# Side-chain replacements in a nanobody directed at a DUF4325 protein

The site on this target, a DUF4325 domain-containing protein from Gammaproteobacteria, posed a problem of mixed chemistry. On a largely helical surface, leucines and isoleucines lay among acidic and neutral polar residues, so a binder had to cover hydrocarbon without stranding polar groups away from water. Nothing was tested at the bench: all structures and effects on binding were computed.

Target sequence: MLKIKAFDLVGKNAISMQSGTKLNDAISTALLKGEVVEIDFSGVSLYASPFFNASVGILLKDISIDDLLERMKIINCNDIGISLLNTVIQNAISYYSGQNNITDTLNKHEG

Starting nanobody: QVQLQESGGGLVMTGGSLRLSCAVSGRTDIIFYLAWFRQAPGKEREFVSGMRTIGGKTYSADSVKDRFTISRDKTKNTVYLQMNSLKPEDTAVYYCAADKSFYRGSIYSPEGQDYWGQGTQVTVSS

The predicted pose of the binder on its target:
């Protein structure tokens, strides 16, 4: 299990794409290998969607939602951060499913 | 900030069916998992069935997976447990629970749940 303190990477403000990329760089290799990663948000007080888009949302390009939820553990994130993360995940699923949805289209009309 | 209210419990005969409801209110945007647990007298609270709020995937304990179905009406913020082919062993207080944890591993344990309802009694008689 890889343990990451987000505050050590991004400080108290998890608001920018650049800070999101720092977190992504720290976690993405382990997650792609199938390792469990714990991300501790203690000390982080401000959140915005660009941070979560760049740190987590982009992972859904290469990792299924099922695998991500099995591998990524987030602790000590406040309710604003949790709400933004949920929105980012739902949007990312929609965005990347559109890129990979050819097979589903072919299967739609058989009862 | 999340409130859970169960309803639909009661007395039912063996082989019968019952549908439990859980009204979810407050900050529903922070909930990753919703679940039903149950507690029989003298026993520990145990996982029955749960679902992920994103994508709607469901999970059930082996003892109920062929008989109980969890579902959600997102527009009413209500979670249901359809219980079919009920047995005396299903007699318990049934609790609705909600989990803010992003990690799926926490859904199965009472300790992983952030919010609880007050419970509704289900009694299955011969």

Residues were numbered sequentially along each chain, not by an antibody scheme. Each mutant was made from, and compared with, the best design so far, called the template. All replacements were in the nanobody.

## 1. I30K

Ile30, in CDR1, lay against target Asp79, Ile82 and Ser83. The mutant was predicted to bind much more weakly. The nanobody adopted a different pose, with Lys30 only grazing target Gln90. Despite the nearby aspartate, this patch probably needed a nonpolar side chain.

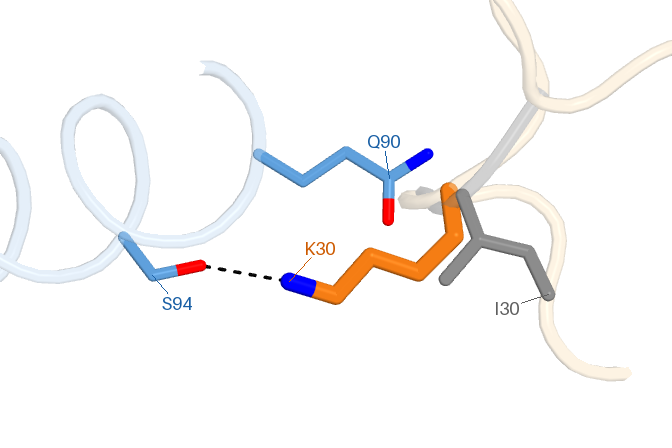
I30K near target Gln90 and Ser94, with the old binder overlaid on the new pose (old side chain gray, new orange, target residues blue). Here and below, any dashes link polar atoms that lie close in one sampled model; the text follows the consensus of the predictions, so the two can differ.

## 2. F32Y

Phe32, in CDR1, touched target Ile82, Leu85 and Asn86. With tyrosine, predicted binding was far weaker. Tyr32 hydrogen-bonded to target Gln90 in a shifted pose, and binder Lys57 lost its salt bridge to Asp66. The hydroxyl may have fitted poorly in the original, mostly nonpolar setting.

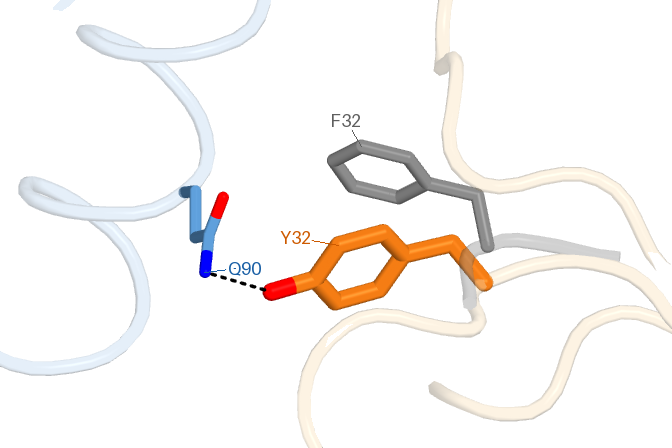
F32Y and target Gln90, with the old binder overlaid on the new pose.

## 3. R52A

Arg52, in CDR2, formed a salt bridge with target Asp66 and touched Leu69. The alanine mutant was predicted to bind more tightly and became the template. Ala52 scarcely reached Leu69, and binder Lys57 also lost its salt bridge, but binder Ile54 gained target Ile65 and binder Tyr103 gained Val36. Removing a bulky charge perhaps let nonpolar surfaces settle together.

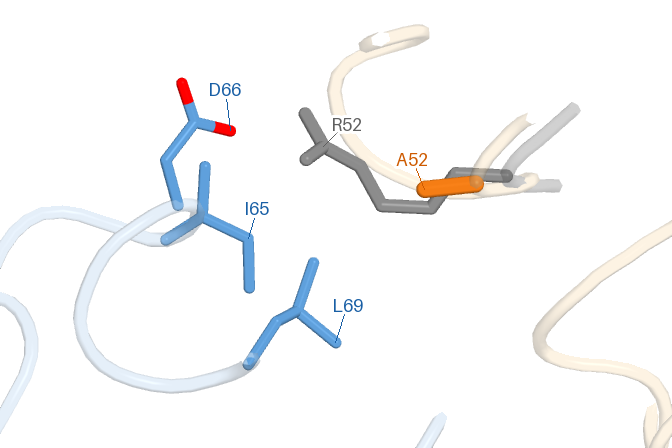
R52A with target Ile65, Asp66 and Leu69.

## 4. Y103R

Tyr103, in CDR3, spanned target Val36, Glu70, Met72 and Lys73. Arginine was predicted to weaken binding greatly. It kept only Lys73, a like charge, and binder Tyr33 lost target Leu69. The ring's broad face was probably what this surface required.

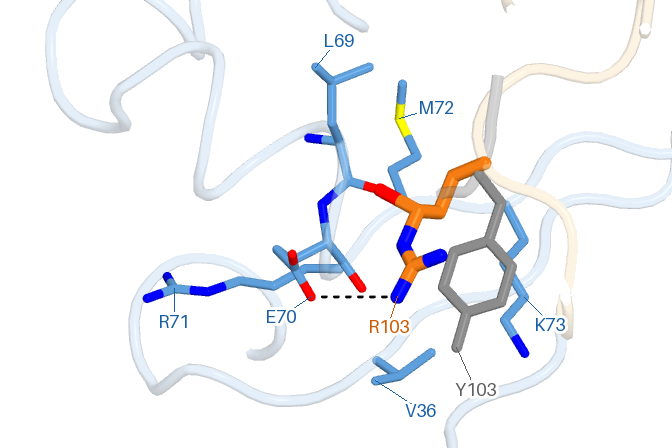
Y103R with target Val36 and Leu69 through Lys73.

## 5. F32M

Methionine replaced the Phe32 ring that met target Ile82, Leu85 and Asn86. Much weaker binding was predicted, and the complex could not be modelled reliably. Taken with F32Y, this suggested a need for a ring both rigid and nonpolar.

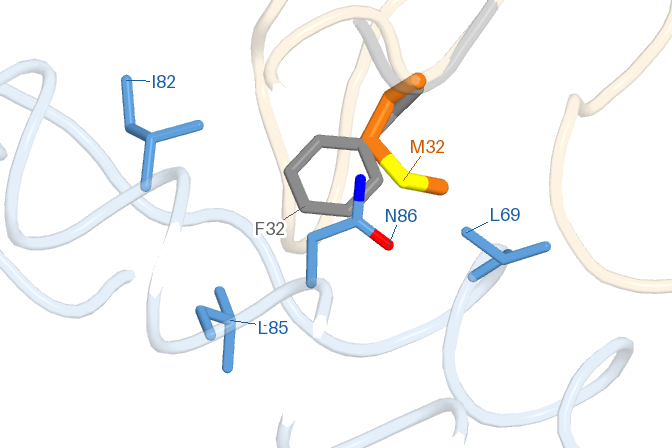
F32M overlaid on the template pose, with target Leu69, Ile82, Leu85 and Asn86.

## 6. Y33K

In the template, Tyr33 of CDR1 rested against target Leu69. The lysine mutant was predicted to bind far more weakly. Lys33 found no stable partner, although binder Phe102 gained target Ile74. A flexible, charged chain was presumably poor cover for leucine.

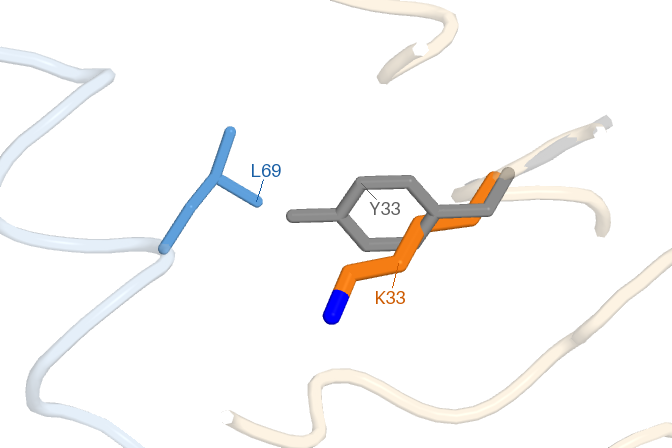
Y33K beside target Leu69.

## 7. Y103M

Methionine took the place of Tyr103 against target Val36, Glu70, Met72 and Lys73. This mutant was predicted to bind more weakly. Met103 retained all but Glu70, while binder Tyr33 again lost target Leu69. A long nonpolar chain seemed to imitate the ring better than arginine had, though incompletely.

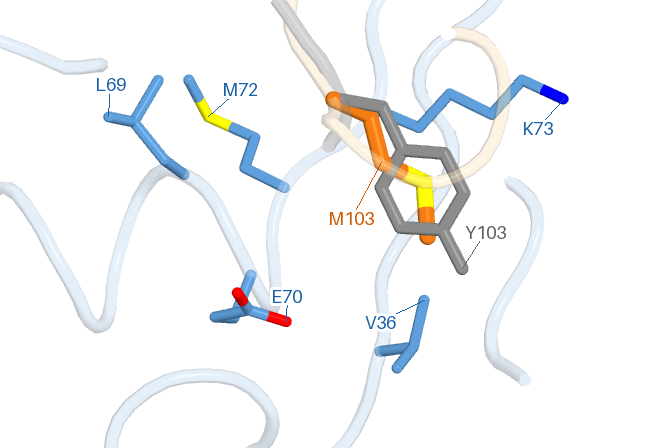
Y103M with target Val36, Leu69, Glu70, Met72 and Lys73.

## 8. D29L

Asp29, in CDR1, hydrogen-bonded to target Ser83 and made a backbone hydrogen bond with Asn86. Leucine brought a large drop in predicted affinity. The pose changed, leaving Leu29 against target Gln90. Its side chain could not hydrogen-bond, which probably cost the loop an anchor.

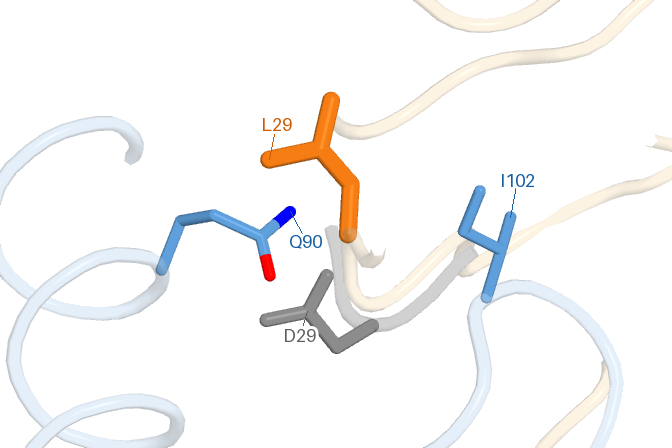
D29L near target Gln90 and Ile102, with the old binder overlaid on the new pose.

## 9. I30L

Ile30, beside target Asp79, Ile82 and Ser83, was exchanged for its isomer. The mutant was predicted to bind more tightly, so I30L joined R52A in the template. Leu30 touched the same residues, and binder Phe32 lost target Ile82. The contacts did not explain the gain; moving the branch outward may have eased the fit.

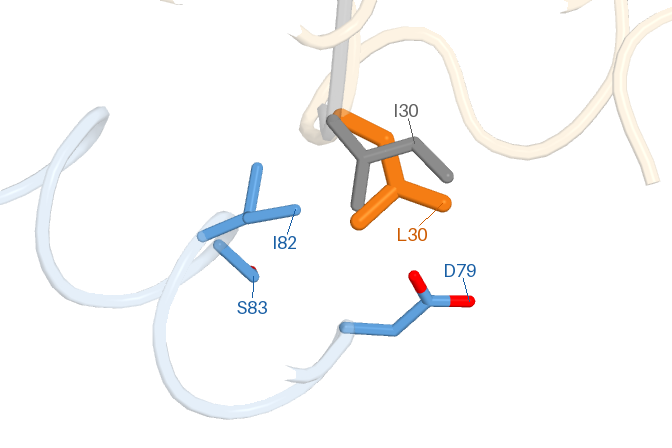
I30L with target Asp79, Ile82 and Ser83.

## 10. L30Y

Tyrosine replaced Leu30 at target Asp79, Ile82 and Ser83. Predicted binding became much weaker. Tyr30 lost Ser83, and binder Lys100 lost target Ile82, although binder Phe32 and Phe102 regained nonpolar contacts. The position apparently suited a medium aliphatic group better than a ring or a charge.

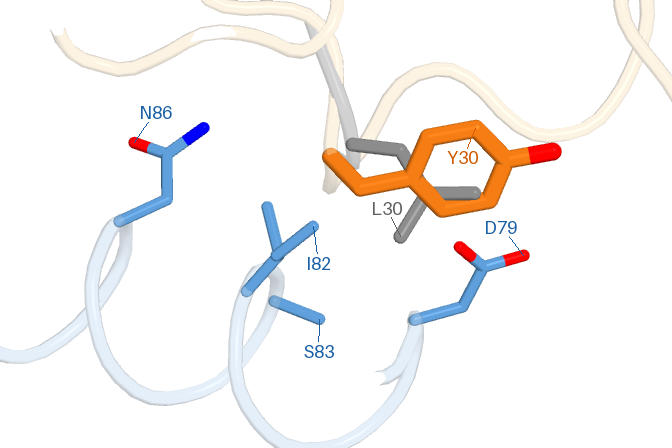
L30Y with target Asp79, Ile82, Ser83 and Asn86.

## 11. R104P

Arg104, in CDR3, formed a salt bridge with target Glu70 and a backbone-to-backbone hydrogen bond with Leu69. The proline mutant was predicted to bind more weakly. Pro104 still touched Glu70 but, lacking both charge and an amide hydrogen, made neither bond. Binder Lys57 and Tyr59 formed polar contacts with Glu70, apparently without fully compensating.

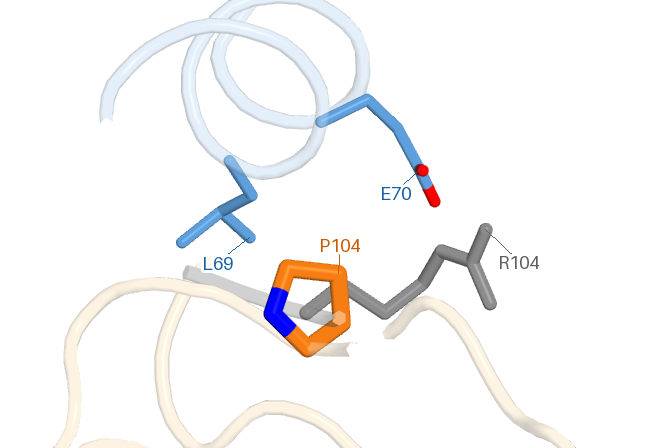
R104P with target Leu69 and Glu70.

## 12. G55W

Gly55, in CDR2, only brushed target Ile65. Tryptophan left predicted binding essentially unchanged and was not retained. Trp55 met target Ile65 and Ile93 and hydrogen-bonded to Asp66, while binder Lys57 regained its salt bridge and Tyr33 lost target Leu69. The added contacts may have been offset by that loss or by loop strain.

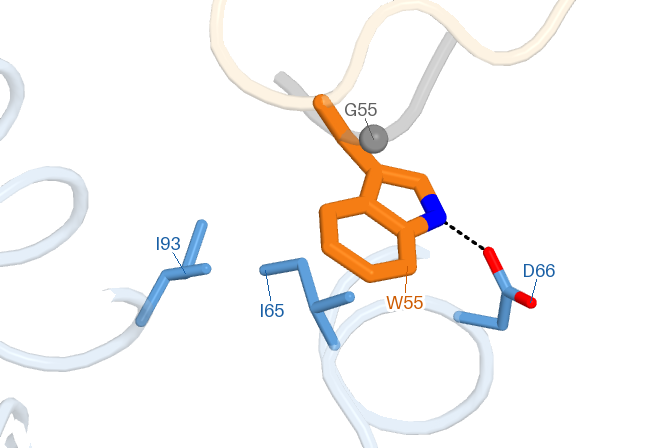
G55W with target Ile65, Asp66 and Ile93.

## 13. D29G

Glycine replaced Asp29, the hydrogen-bond partner of target Ser83 and Asn86. Binding was predicted to be far weaker. The nanobody docked differently, with no lasting contact from Gly29. Since large and small replacements behaved alike, the missing carboxylate was the likely cause.

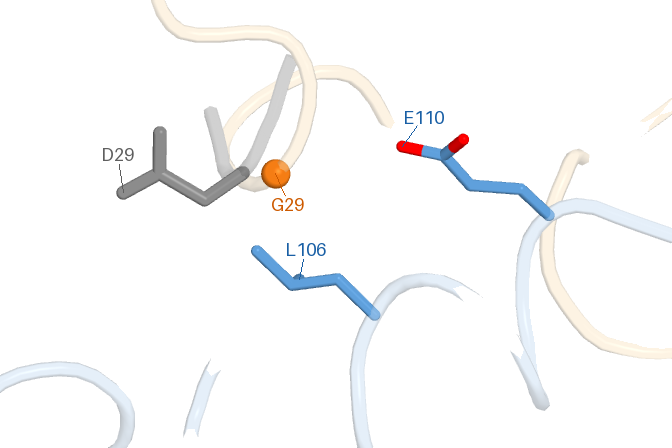
D29G near target Leu106 and Glu110, with the old binder overlaid on the new pose.

## 14. K57E

Lys57, in CDR2, touched target Asp66 without a salt bridge in the template. Reversing its charge sharply lowered predicted affinity. The pose changed, and Glu57 had no steady partner. Repulsion from target Asp66, and perhaps Glu70, was a plausible reason.

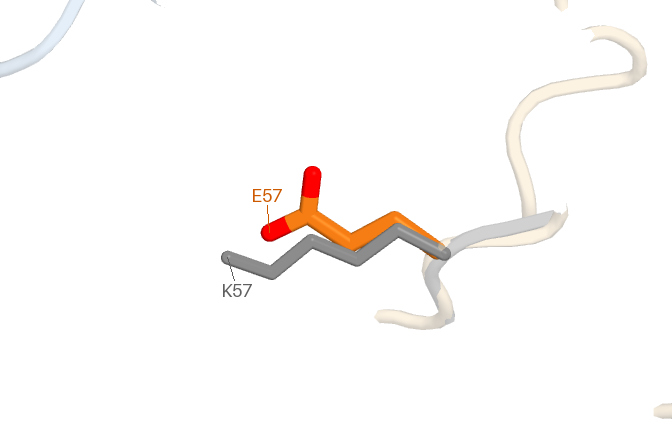
K57E, with the old binder overlaid on the new pose and no target residue close enough to draw.

## 15. I31T

Ile31, in CDR1, made only marginal contact with target Asn86. The threonine mutant was predicted to bind much more weakly, and no dependable pose emerged. So slight a contact could not account for this; isoleucine may have supported the loop's shape.

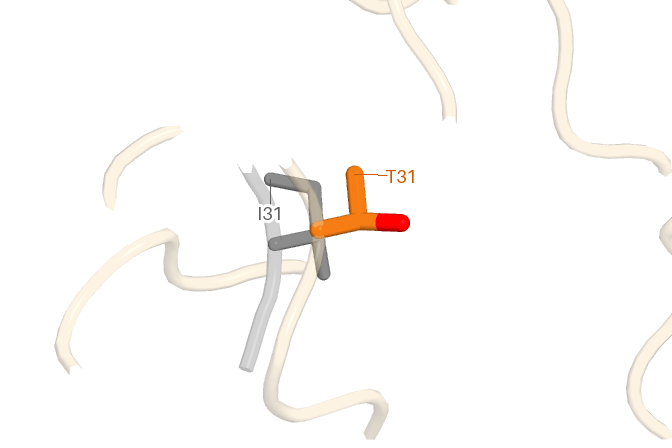
I31T overlaid on the template pose, with no target residue close enough to draw.

## 16. F102H

Phe102, in CDR3, sat among target Ile65, Leu68, Leu69, Met72 and Ile89. With histidine, far weaker binding was predicted. His102 instead touched target Leu85 and hydrogen-bonded to Asn86, and binder Ile54 lost target Ile65. The polar ring was probably ill suited to so hydrophobic a cluster.

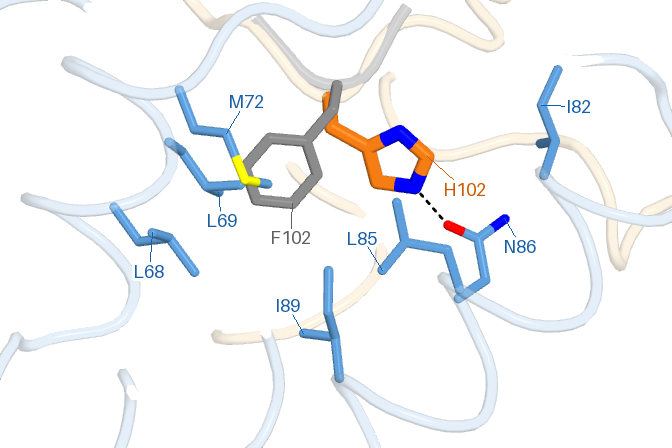
F102H with target Leu68, Leu69, Met72, Ile82, Leu85, Asn86 and Ile89.

## 17. I54Y

Ile54, in CDR2, contacted target Ile65, Ile89 and Gln90. Tyrosine was predicted to weaken binding markedly. In a shifted pose, Tyr54 only skimmed target Ile65 and Asp66, while binder Lys57 and Lys100 lost contacts. The ring was probably too large for the space.

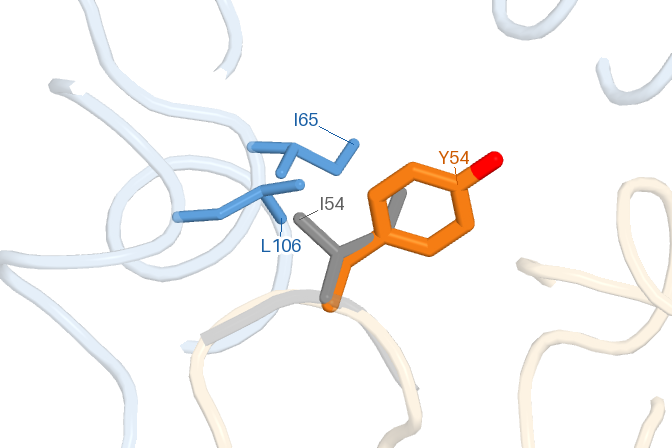
I54Y near target Ile65 and Leu106, with the old binder overlaid on the new pose.

## 18. Y103I

Isoleucine replaced Tyr103, which covered target Val36, Glu70, Met72 and Lys73. The mutant was predicted to bind much more weakly. Ile103 touched target Lys73 and Ile75, and the backbone hydrogen bond from binder Arg104 to Leu69 gave way to one between binder Phe102 and target Ile74. A short, branched chain apparently could not hold CDR3 in place as the ring had.

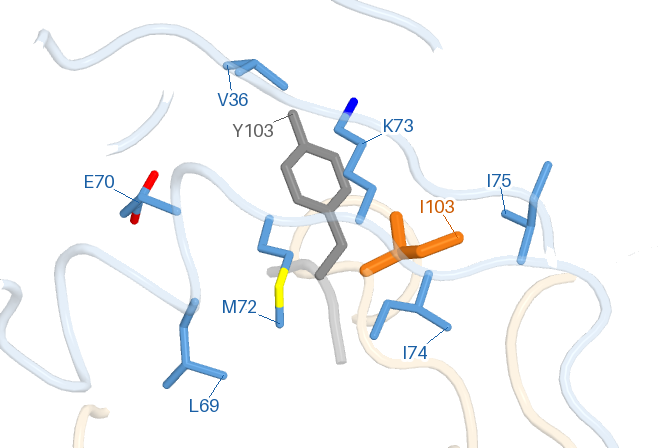
Y103I with target Val36, Leu69, Glu70 and Met72 through Ile75.

## The best design

The best design carried R52A+I30L. It was predicted to bind much more tightly than the starting nanobody, with a confidently modelled interface.

Final nanobody: QVQLQESGGGLVMTGGSLRLSCAVSGRTDLIFYLAWFRQAPGKEREFVSGMATIGGKTYSADSVKDRFTISRDKTKNTVYLQMNSLKPEDTAVYYCAADKSFYRGSIYSPEGQDYWGQGTQVTVSS

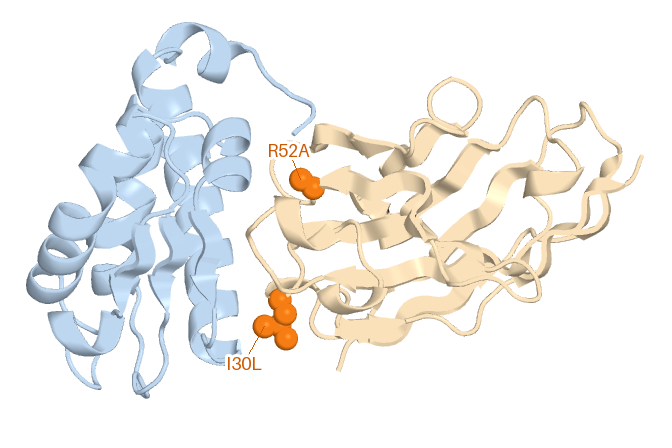
The final complex, with the target pale blue, the binder pale orange and the side chains differing from the start as orange spheres.

## What the target wanted from a binder

The predictions favored a nonpolar centre: binder Phe102 in the target cluster around Leu69, Phe32 against Leu85 and Asn86, Tyr33 over Leu69, and Tyr103 across Val36, Glu70, Met72 and Lys73. Medium aliphatic side chains suited binder positions 30 (preferably leucine), 31 and 54. At position 52, alanine was preferred to arginine despite the lost salt bridge.

Around this centre, they favored binder Asp29 bonded to target Ser83 and Asn86, Arg104 holding Glu70 and the Leu69 backbone, and Lys57 near Asp66. Binder Lys100 paired with target Asp79 but was never varied.

They argued against charged or more polar groups at the nonpolar positions, tyrosine at 30 or 54, removal of the aromatic rings or the Asp29 carboxylate, an acid at 57, and proline at 104. Extra contacts alone, as with Trp55, did not ensure tighter predicted binding.